Tuning a minibinder against the bacterial protein Deia_00987

The starting design is a 78-residue helical minibinder that lies across several strands of its target, the bacterial UPF0235 protein Deia_00987.

Target sequence: MKINVKIFPCSKKQNLEILKDIFGNEVYEVRVISVPEDGKANRELIEILSKHFNTPKSNITIKSGLSSRAKVVEIIN

Starting binder: GNEELSEEEEMVLIGILSMNNKIEEIEKAGDIEKVKEIIKIIEALLKNDEYSKKTHRKLRKLLKKYKALLKKLEAAAQ

A model of the two together, with the target as the first chain:
Amino acid sequence: MKINVKIFPCSKKQNLEILKDIFGNEVYEVRVISVPEDGKANRELIEILSKHFNTPKSNITIKSGLSSRAKVVEIIN
Amino acid sequence: GNEELSEEEEMVLIGILSMNNKIEEIEKAGDIEKVKEIIKIIEALLKNDEYSKKTHRKLRKLLKKYKALLKKLEAAAQ
Repeated sequence: MKINVKIFPCSKKQNLEILKDIFGNEVYEVRVISVPEDGKANRELIEILSKHFNTPKSNITIKSGLSSRAKVVEIIN
Repeated sequence: GNEELSEEEEMVLIGILSMNNKIEEIEKAGDIEKVKEIIKIIEALLKNDEYSKKTHRKLRKLLKKYKALLKKLEAAAQ
């Protein structure tokens, strides 16, 4: 399945919220502690999603970034 | 890049992507009233002058697709 993620790096603590956009589609807002360098923030994002969906990290792929904060993530479960 | 989008505009862009990806699913469901609601939302977003020209272009393209879908569904319902 594919999800839309909005990431907030350099946060005080980790957080995951599921919100709806104006069309009623789900958006995962994820706060990570790591800096926005591609490897660090992305790795922490995958860890948070792995725990949330109860699936191995290898099943989670960041497909593309729509912007520095907006990403499409594919999850195989 | 120096250009930074507001959180609201980023959410609109994510919404546009989602609605582009759902157009076949929505057509298969044949829900004319849902398509009319989607068109109304897109038209409301186009009234916001604070969104970038790129976002307005994407909204107009999305609007064209959903208006064409509405015509197709209304014709099929005859």

The binder's first helix makes most of the contacts. Its Glu7 and Glu10 sit by the target's positively charged Lys6 and Arg69, its Ile14 rests on the strands, and its Ser18 and Lys22 hydrogen-bond to target Asn4 and Asn25. The second helix meets a target loop bearing Ile22 and Phe23. All structures and outcomes here come from computation, with nothing measured at the bench. Every change is made to the binder, and each mutant is built on and compared with the current lead, the best design so far.

The first mutant combines Glu4Asp and Met11Phe. Glu4 only grazes target Arg69, while Met11, in the first helix, rests against target Asp21 and Val27. The pair appears to have no real effect on predicted binding. Asp4 finds no lasting partner, and Phe11 touches target Leu19 and Val27, so one hydrophobic side chain may simply stand in for another. Neither change is kept.

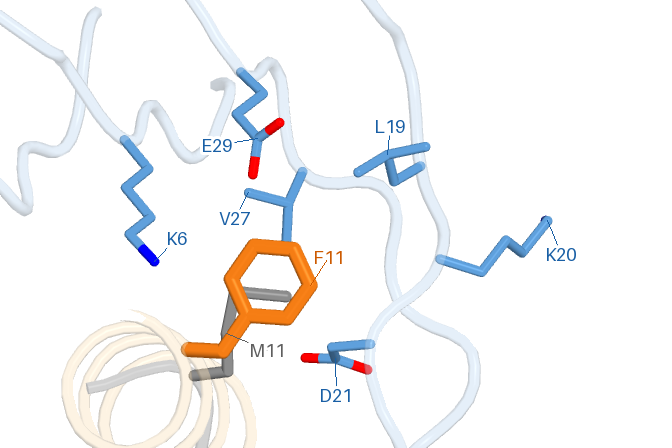
Met11Phe near target Leu19, Asp21 and Val27, with the old side chain gray, the new one orange and target residues blue. The close-ups each come from a single predicted structure, whose polar contacts are dashed; the text follows the consensus of the predictions, so the two can differ.

Next come Glu7Asp and Leu17Asn, both in the first helix. Glu7 leans on target Lys6 and shares a backbone hydrogen bond with it, and Leu17 touches target Leu66. For this mutant, the modeled association is favored over that of the starting design. Asp7 keeps the hydrogen bond and adds salt bridges to target Lys6 and Arg69, while Asn17 stays against Leu66. Binder Leu5 loses its backbone bond to Arg69, but better charge pairing plausibly outweighs that. This becomes the current lead.

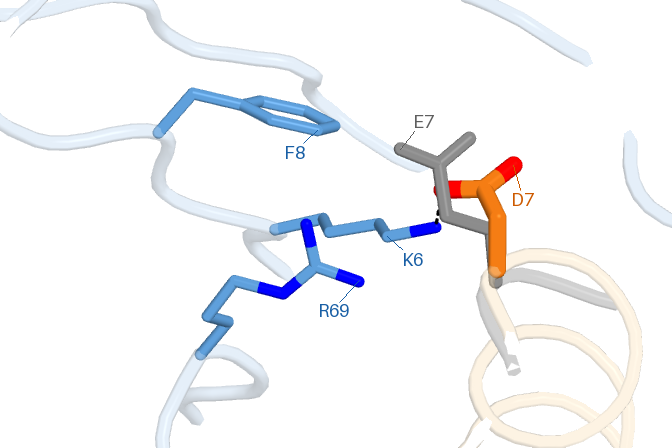
Glu7Asp beside target Lys6, Phe8 and Arg69.

Ile16Tyr and Leu62Met alter residues in the first and third helices that only brush target Phe23. Together they are predicted to hurt binding. Tyr16 remains peripheral and Met62 now settles against Phe23, so the contacts do not explain the decline.

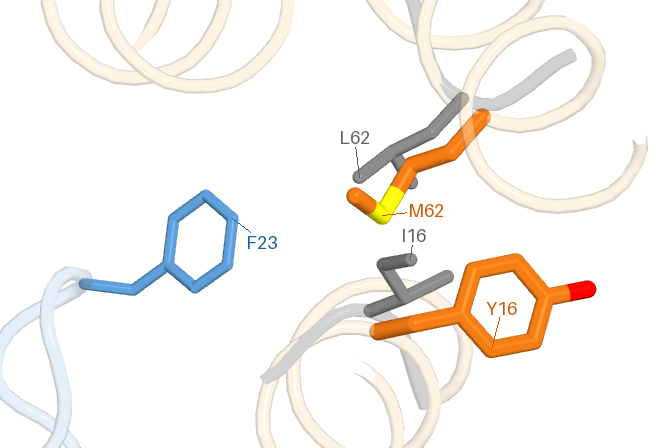
Leu62Met and Ile16Tyr around target Phe23.

Ile14Thr is paired with Lys34Asp. Ile14 nestles among target Asn4, Val27 and Ala70, whereas Lys34, in the second helix, has no regular contact. This mutant is expected to bind far more loosely, and it cannot be placed reliably on the target. Smaller, polar threonine probably covers this largely hydrophobic patch poorly, though the charge reversal at position 34 could also contribute.

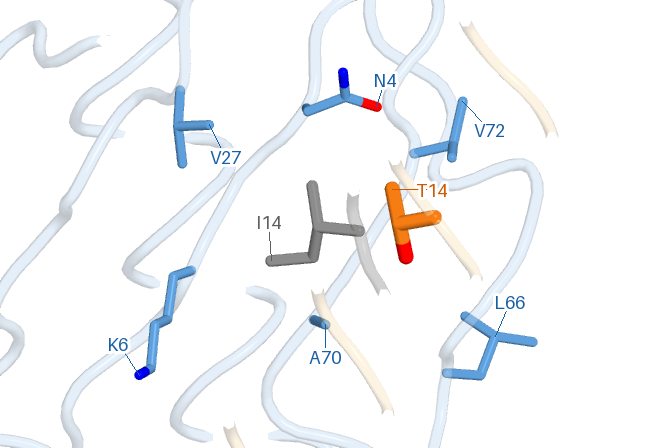
Ile14Thr among target Asn4, Val27, Leu66 and Ala70.

Leu5Phe and Ile16Met modify the edges of the interface, where Leu5, in the opening loop, skims target Ser67 and Arg69, and Ile16 skims target Phe23. Predicted affinity holds about steady. Phe5 lies against Ser67 and Met16 stays marginal. A ring on a small polar residue may offer little, and the current lead stands.

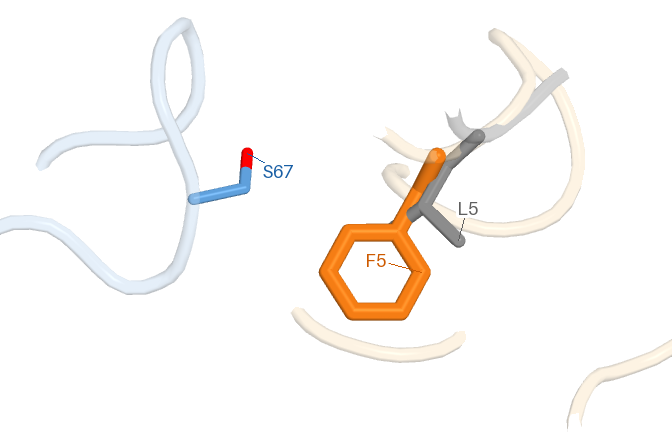
Leu5Phe next to target Ser67.

Glu10Ser and Lys22Glu replace two charged residues of the first helix. Glu10 touches target Lys6, hydrogen-bonds to Ser67 and forms a salt bridge with Arg69, while Lys22 bonds to target Asn25. When modeled, the pair appears to impair binding. Ser10 hardly reaches the target, Glu22 lets go, and binder Asp7 loses its backbone bond to Lys6 and its bridge to Arg69. Losing polar links at both ends of the helix is the likely cost.

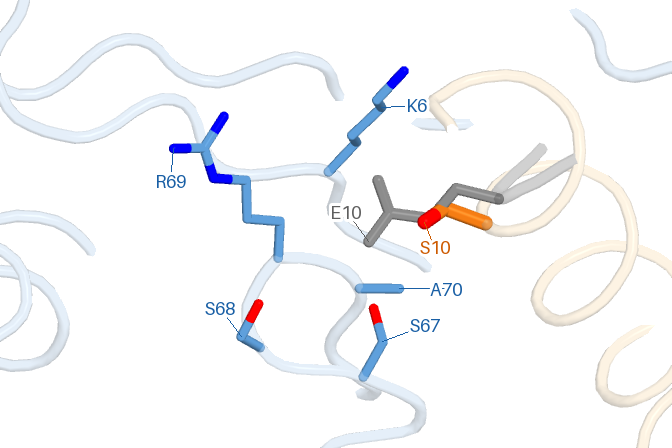
Glu10Ser with target Lys6, Ser67, Arg69 and Ala70.

Glu4Asp and Glu10Asp each shorten an acidic side chain by one carbon. In the current lead, Glu4 has no stable partner, and Glu10 engages target Lys6, Ser67 and Arg69. The changes appear to improve predicted binding greatly. Asp4 hydrogen-bonds to target Ser68. Asp10 keeps the Ser67 bond, moves its salt bridge from Arg69 to Lys6 and touches target Ala70, and binder Ile14 now reaches Lys6 too. The shorter acids may let the helix seat more snugly. Glu4Asp brought no gain earlier alongside Met11Phe, but neither change is tested alone, so the credit stays shared. Both join the current lead.

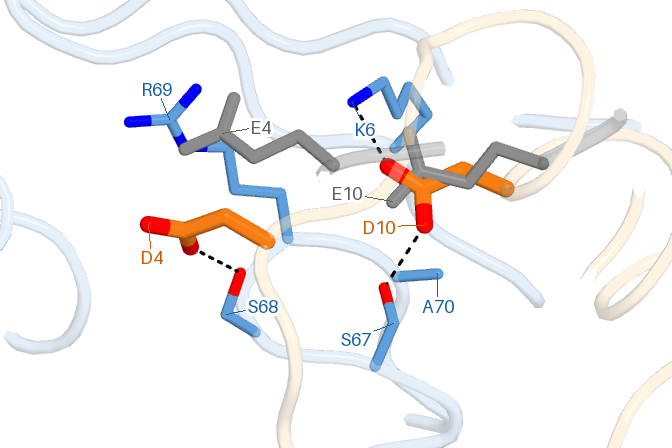
Glu10Asp and Glu4Asp with target Lys6, Ser67, Ser68, Arg69 and Ala70.

Met19His and Ile38His change residues in the first and second helices that both press on target Phe23. For the binder carrying them, the computed association is strongly disfavored relative to the current lead. Both histidines still touch Phe23, and binder Met11 picks up target Asp21, but binder Asp7, Met11 and Ile14 no longer pack against target Lys6. Polar rings probably make a poorer cradle for phenylalanine, and the first helix may shift as a result.

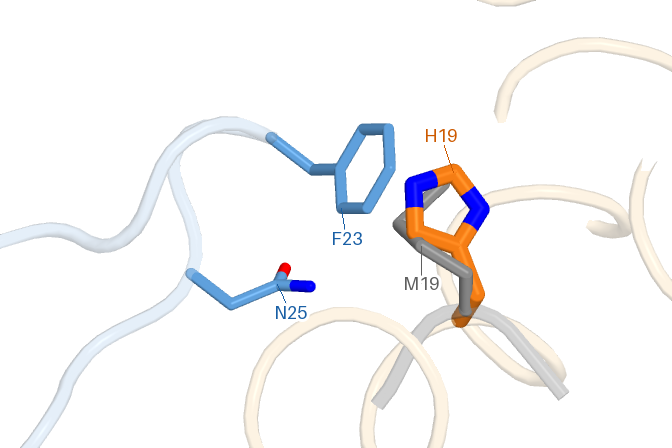
Met19His near target Phe23 and Asn25.

The next mutant carries Ser18Arg and Lys54Met. Ser18 hydrogen-bonds to target Asn4 and sits against Asn25, while Lys54, in the third helix, lightly touches target Leu66. The pair is predicted to hurt binding badly, and no dependable arrangement of the complex emerges. Arginine may be too long for the space serine fills, although Lys54Met cannot be ruled out.

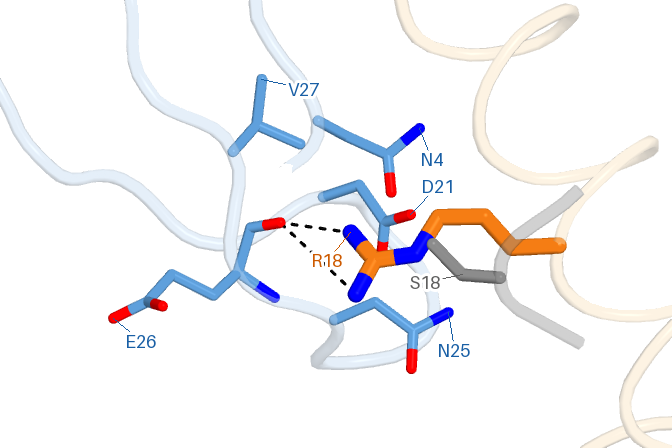
Ser18Arg among target Asn4, Asp21, Asn25 and Val27.

Asn17Met comes with Ile41Ala. Asn17 lies on target Leu66, and Ile41, in the second helix, spans target Ile22 and Phe23. The prediction is a much looser complex. Met17 extends to target Val72 as well as Leu66, but Ala41 loses Ile22 and binder Ile14 loses target Lys6. Thinner hydrophobic cover on the target loop may cost more than methionine adds, or methionine may itself displace the helix.

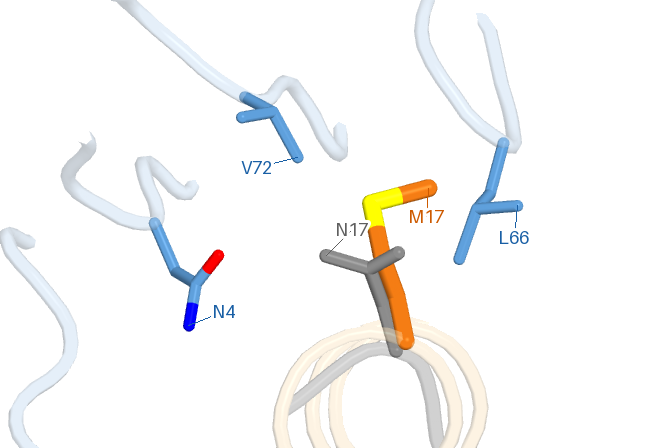
Asn17Met beside target Asn4, Leu66 and Val72.

Asn2Ser and Leu45Tyr modify the opening loop and second helix. Asn2 makes glancing contact with target Gly65, Ser67 and Ser68, and Leu45 rests on target Phe23. Computed affinity falls sharply. Ser2 holds no contact, and Tyr45 meets target Ile22 instead of Phe23. Binder Val12 gains Ile22 and binder Met11 gains target Asp21, while the first helix loses packing around target Lys6. The bulkier tyrosine may be nudging the binder out of position.

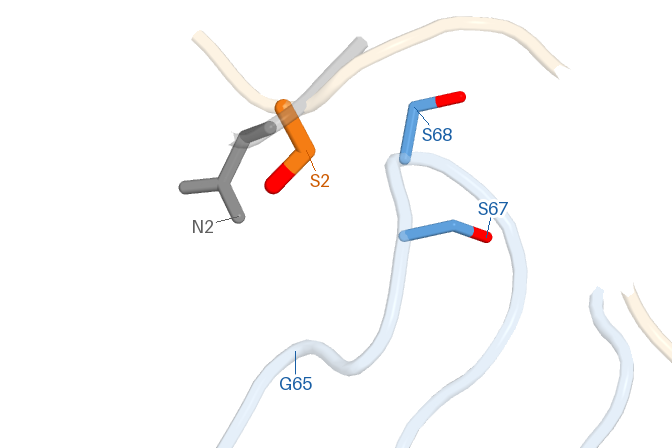
Asn2Ser near target Gly65, Ser67 and Ser68.

Ser18Lys and Lys22Ala replace the side chains that hydrogen-bond to target Asn4 and Asn25, respectively. In the model, they appear to impair binding severely, leaving the binder's placement uncertain. Both long, positive replacements for Ser18 have now fared poorly, which suggests a cramped site, though here the Lys22 side chain is lost as well.

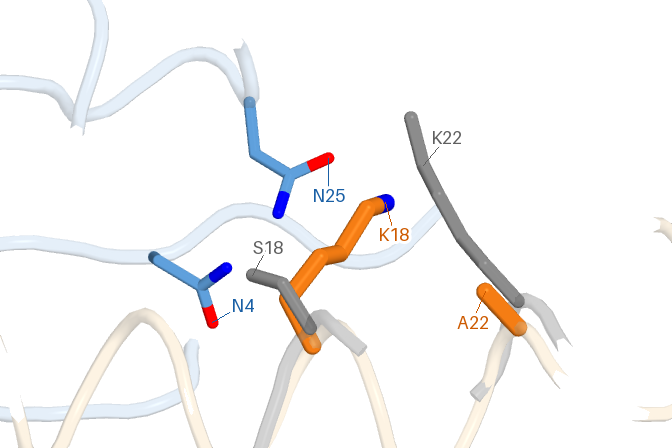
Ser18Lys and Lys22Ala with target Asn4 and Asn25.

Asp7Leu and Ile41Tyr involve separate patches: Asp7 forms a salt bridge with target Lys6, and Ile41 covers target Ile22 and Phe23. The combination appears to weaken predicted binding greatly, and it yields no trustworthy bound structure. Leucine cannot pair with a charge, and tyrosine may crowd the target loop. Either could be responsible.

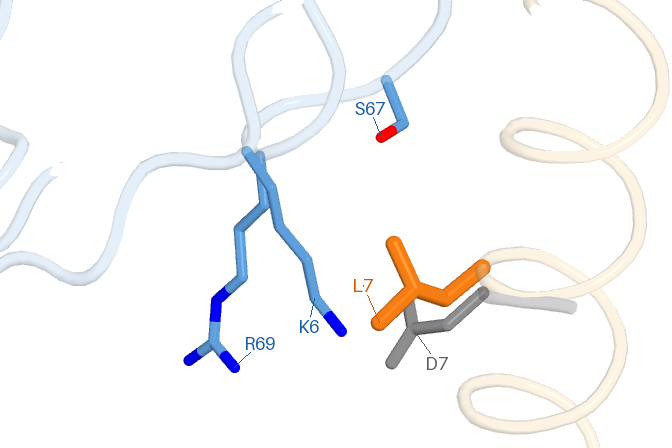
Asp7Leu near target Lys6, Ser67 and Arg69, with the earlier binder overlaid on the new pose.

Gly15Trp and Lys54Tyr introduce two aromatic rings. Gly15, in the first helix, is just within reach of target Asp21 and Phe23, as Lys54 is of target Leu66. This mutant's modeled association is heavily disfavored, with no convincing position on the target. Glycine may mark a spot where the helix passes too close to admit tryptophan, though Tyr54 may share the blame.

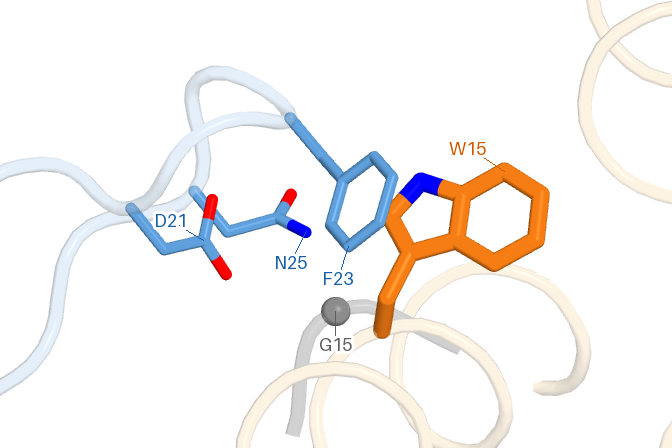
Gly15Trp beside target Asp21, Phe23 and Asn25.

Asp10Glu and Asn17Gln each lengthen a side chain by one carbon. Asp10 engages target Lys6, Ser67 and Ala70, and Asn17 touches target Leu66. The changes are computed to hurt binding substantially. Gln17 keeps Leu66. Glu10 bridges to both Lys6 and Arg69 of the target, and binder Asp7 regains its earlier bonds, yet position 10 loses Ala70 and binder Ile14 loses Lys6. Close fit may matter more here than extra salt bridges, although the effect of Gln17 is not separated out.

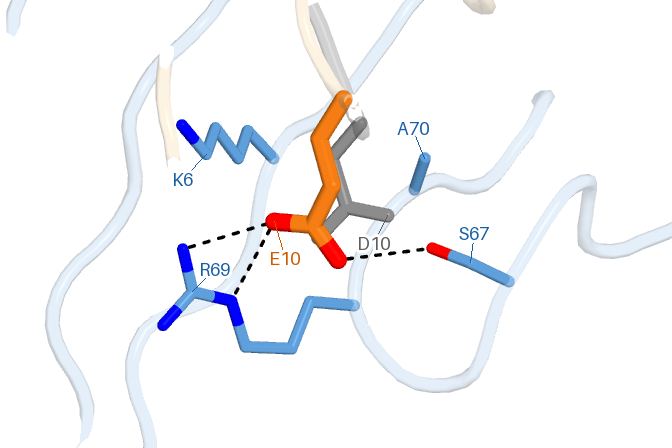
Asp10Glu with target Lys6, Ser67, Arg69 and Ala70.

Asn2Leu and Glu3Ser both lie in the opening loop. Asn2 brushes the target around Ser67, and Glu3 hydrogen-bonds to target Ser68, including backbone to backbone. This mutant is predicted to bind more loosely. Neither new residue stays in contact, which suggests that side chains can influence whether the loop's backbone lines up with the target.

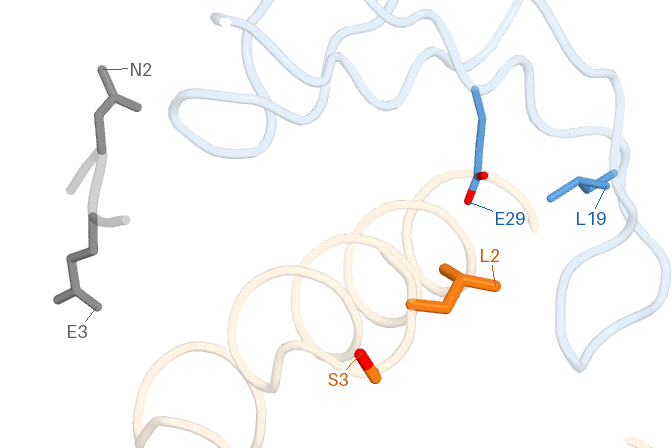
Asn2Leu and Glu3Ser with target Leu19 and Glu29, the earlier binder overlaid on the new pose.

The best design overall is the seventh mutant, which carries Glu4Asp, Glu7Asp, Glu10Asp and Leu17Asn. It is predicted to bind far better than the starting design, and its interface is modeled with confidence.

Final binder: GNEDLSDEEDMVLIGINSMNNKIEEIEKAGDIEKVKEIIKIIEALLKNDEYSKKTHRKLRKLLKKYKALLKKLEAAAQ

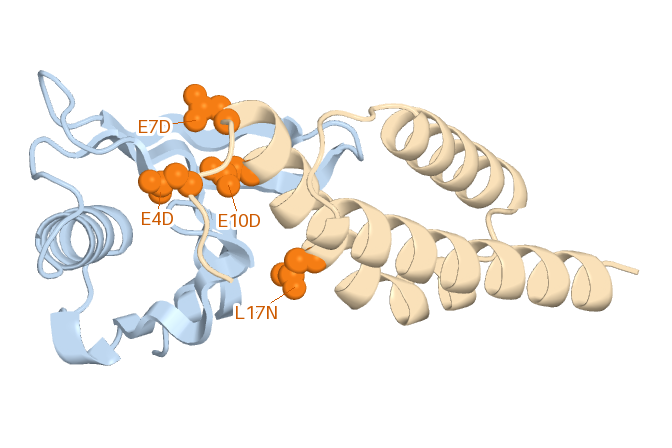
The whole final complex, with the target pale blue, the binder pale orange and side chains that differ from the start as orange spheres.

So what does this target want? Because the changes come in pairs, lessons about single positions are inferences. The predictions favor short acids at binder positions 7 and 10, paired with target Lys6, and an opening loop whose Glu3 and Asp4 hydrogen-bond to target Ser68. Over the strands, they favor hydrophobic side chains at binder positions 11 and 14, with Asn17 beside target Leu66, and a small Ser18 and a long Lys22 bonding to target Asn4 and Asn25. Around target Ile22 and Phe23, they favor a nonpolar cradle of binder Met19, Ile38, Ile41, Ile42 and Leu45.

On the binder, the predictions argue against bulk at positions 15 and 18, a polar residue at 14, removing the acids at 7 and 10, and putting histidine, tyrosine or alanine into the cradle at the sites tried. Side chains sized to sit snugly appear to serve this target better than longer ones that reach for extra contacts.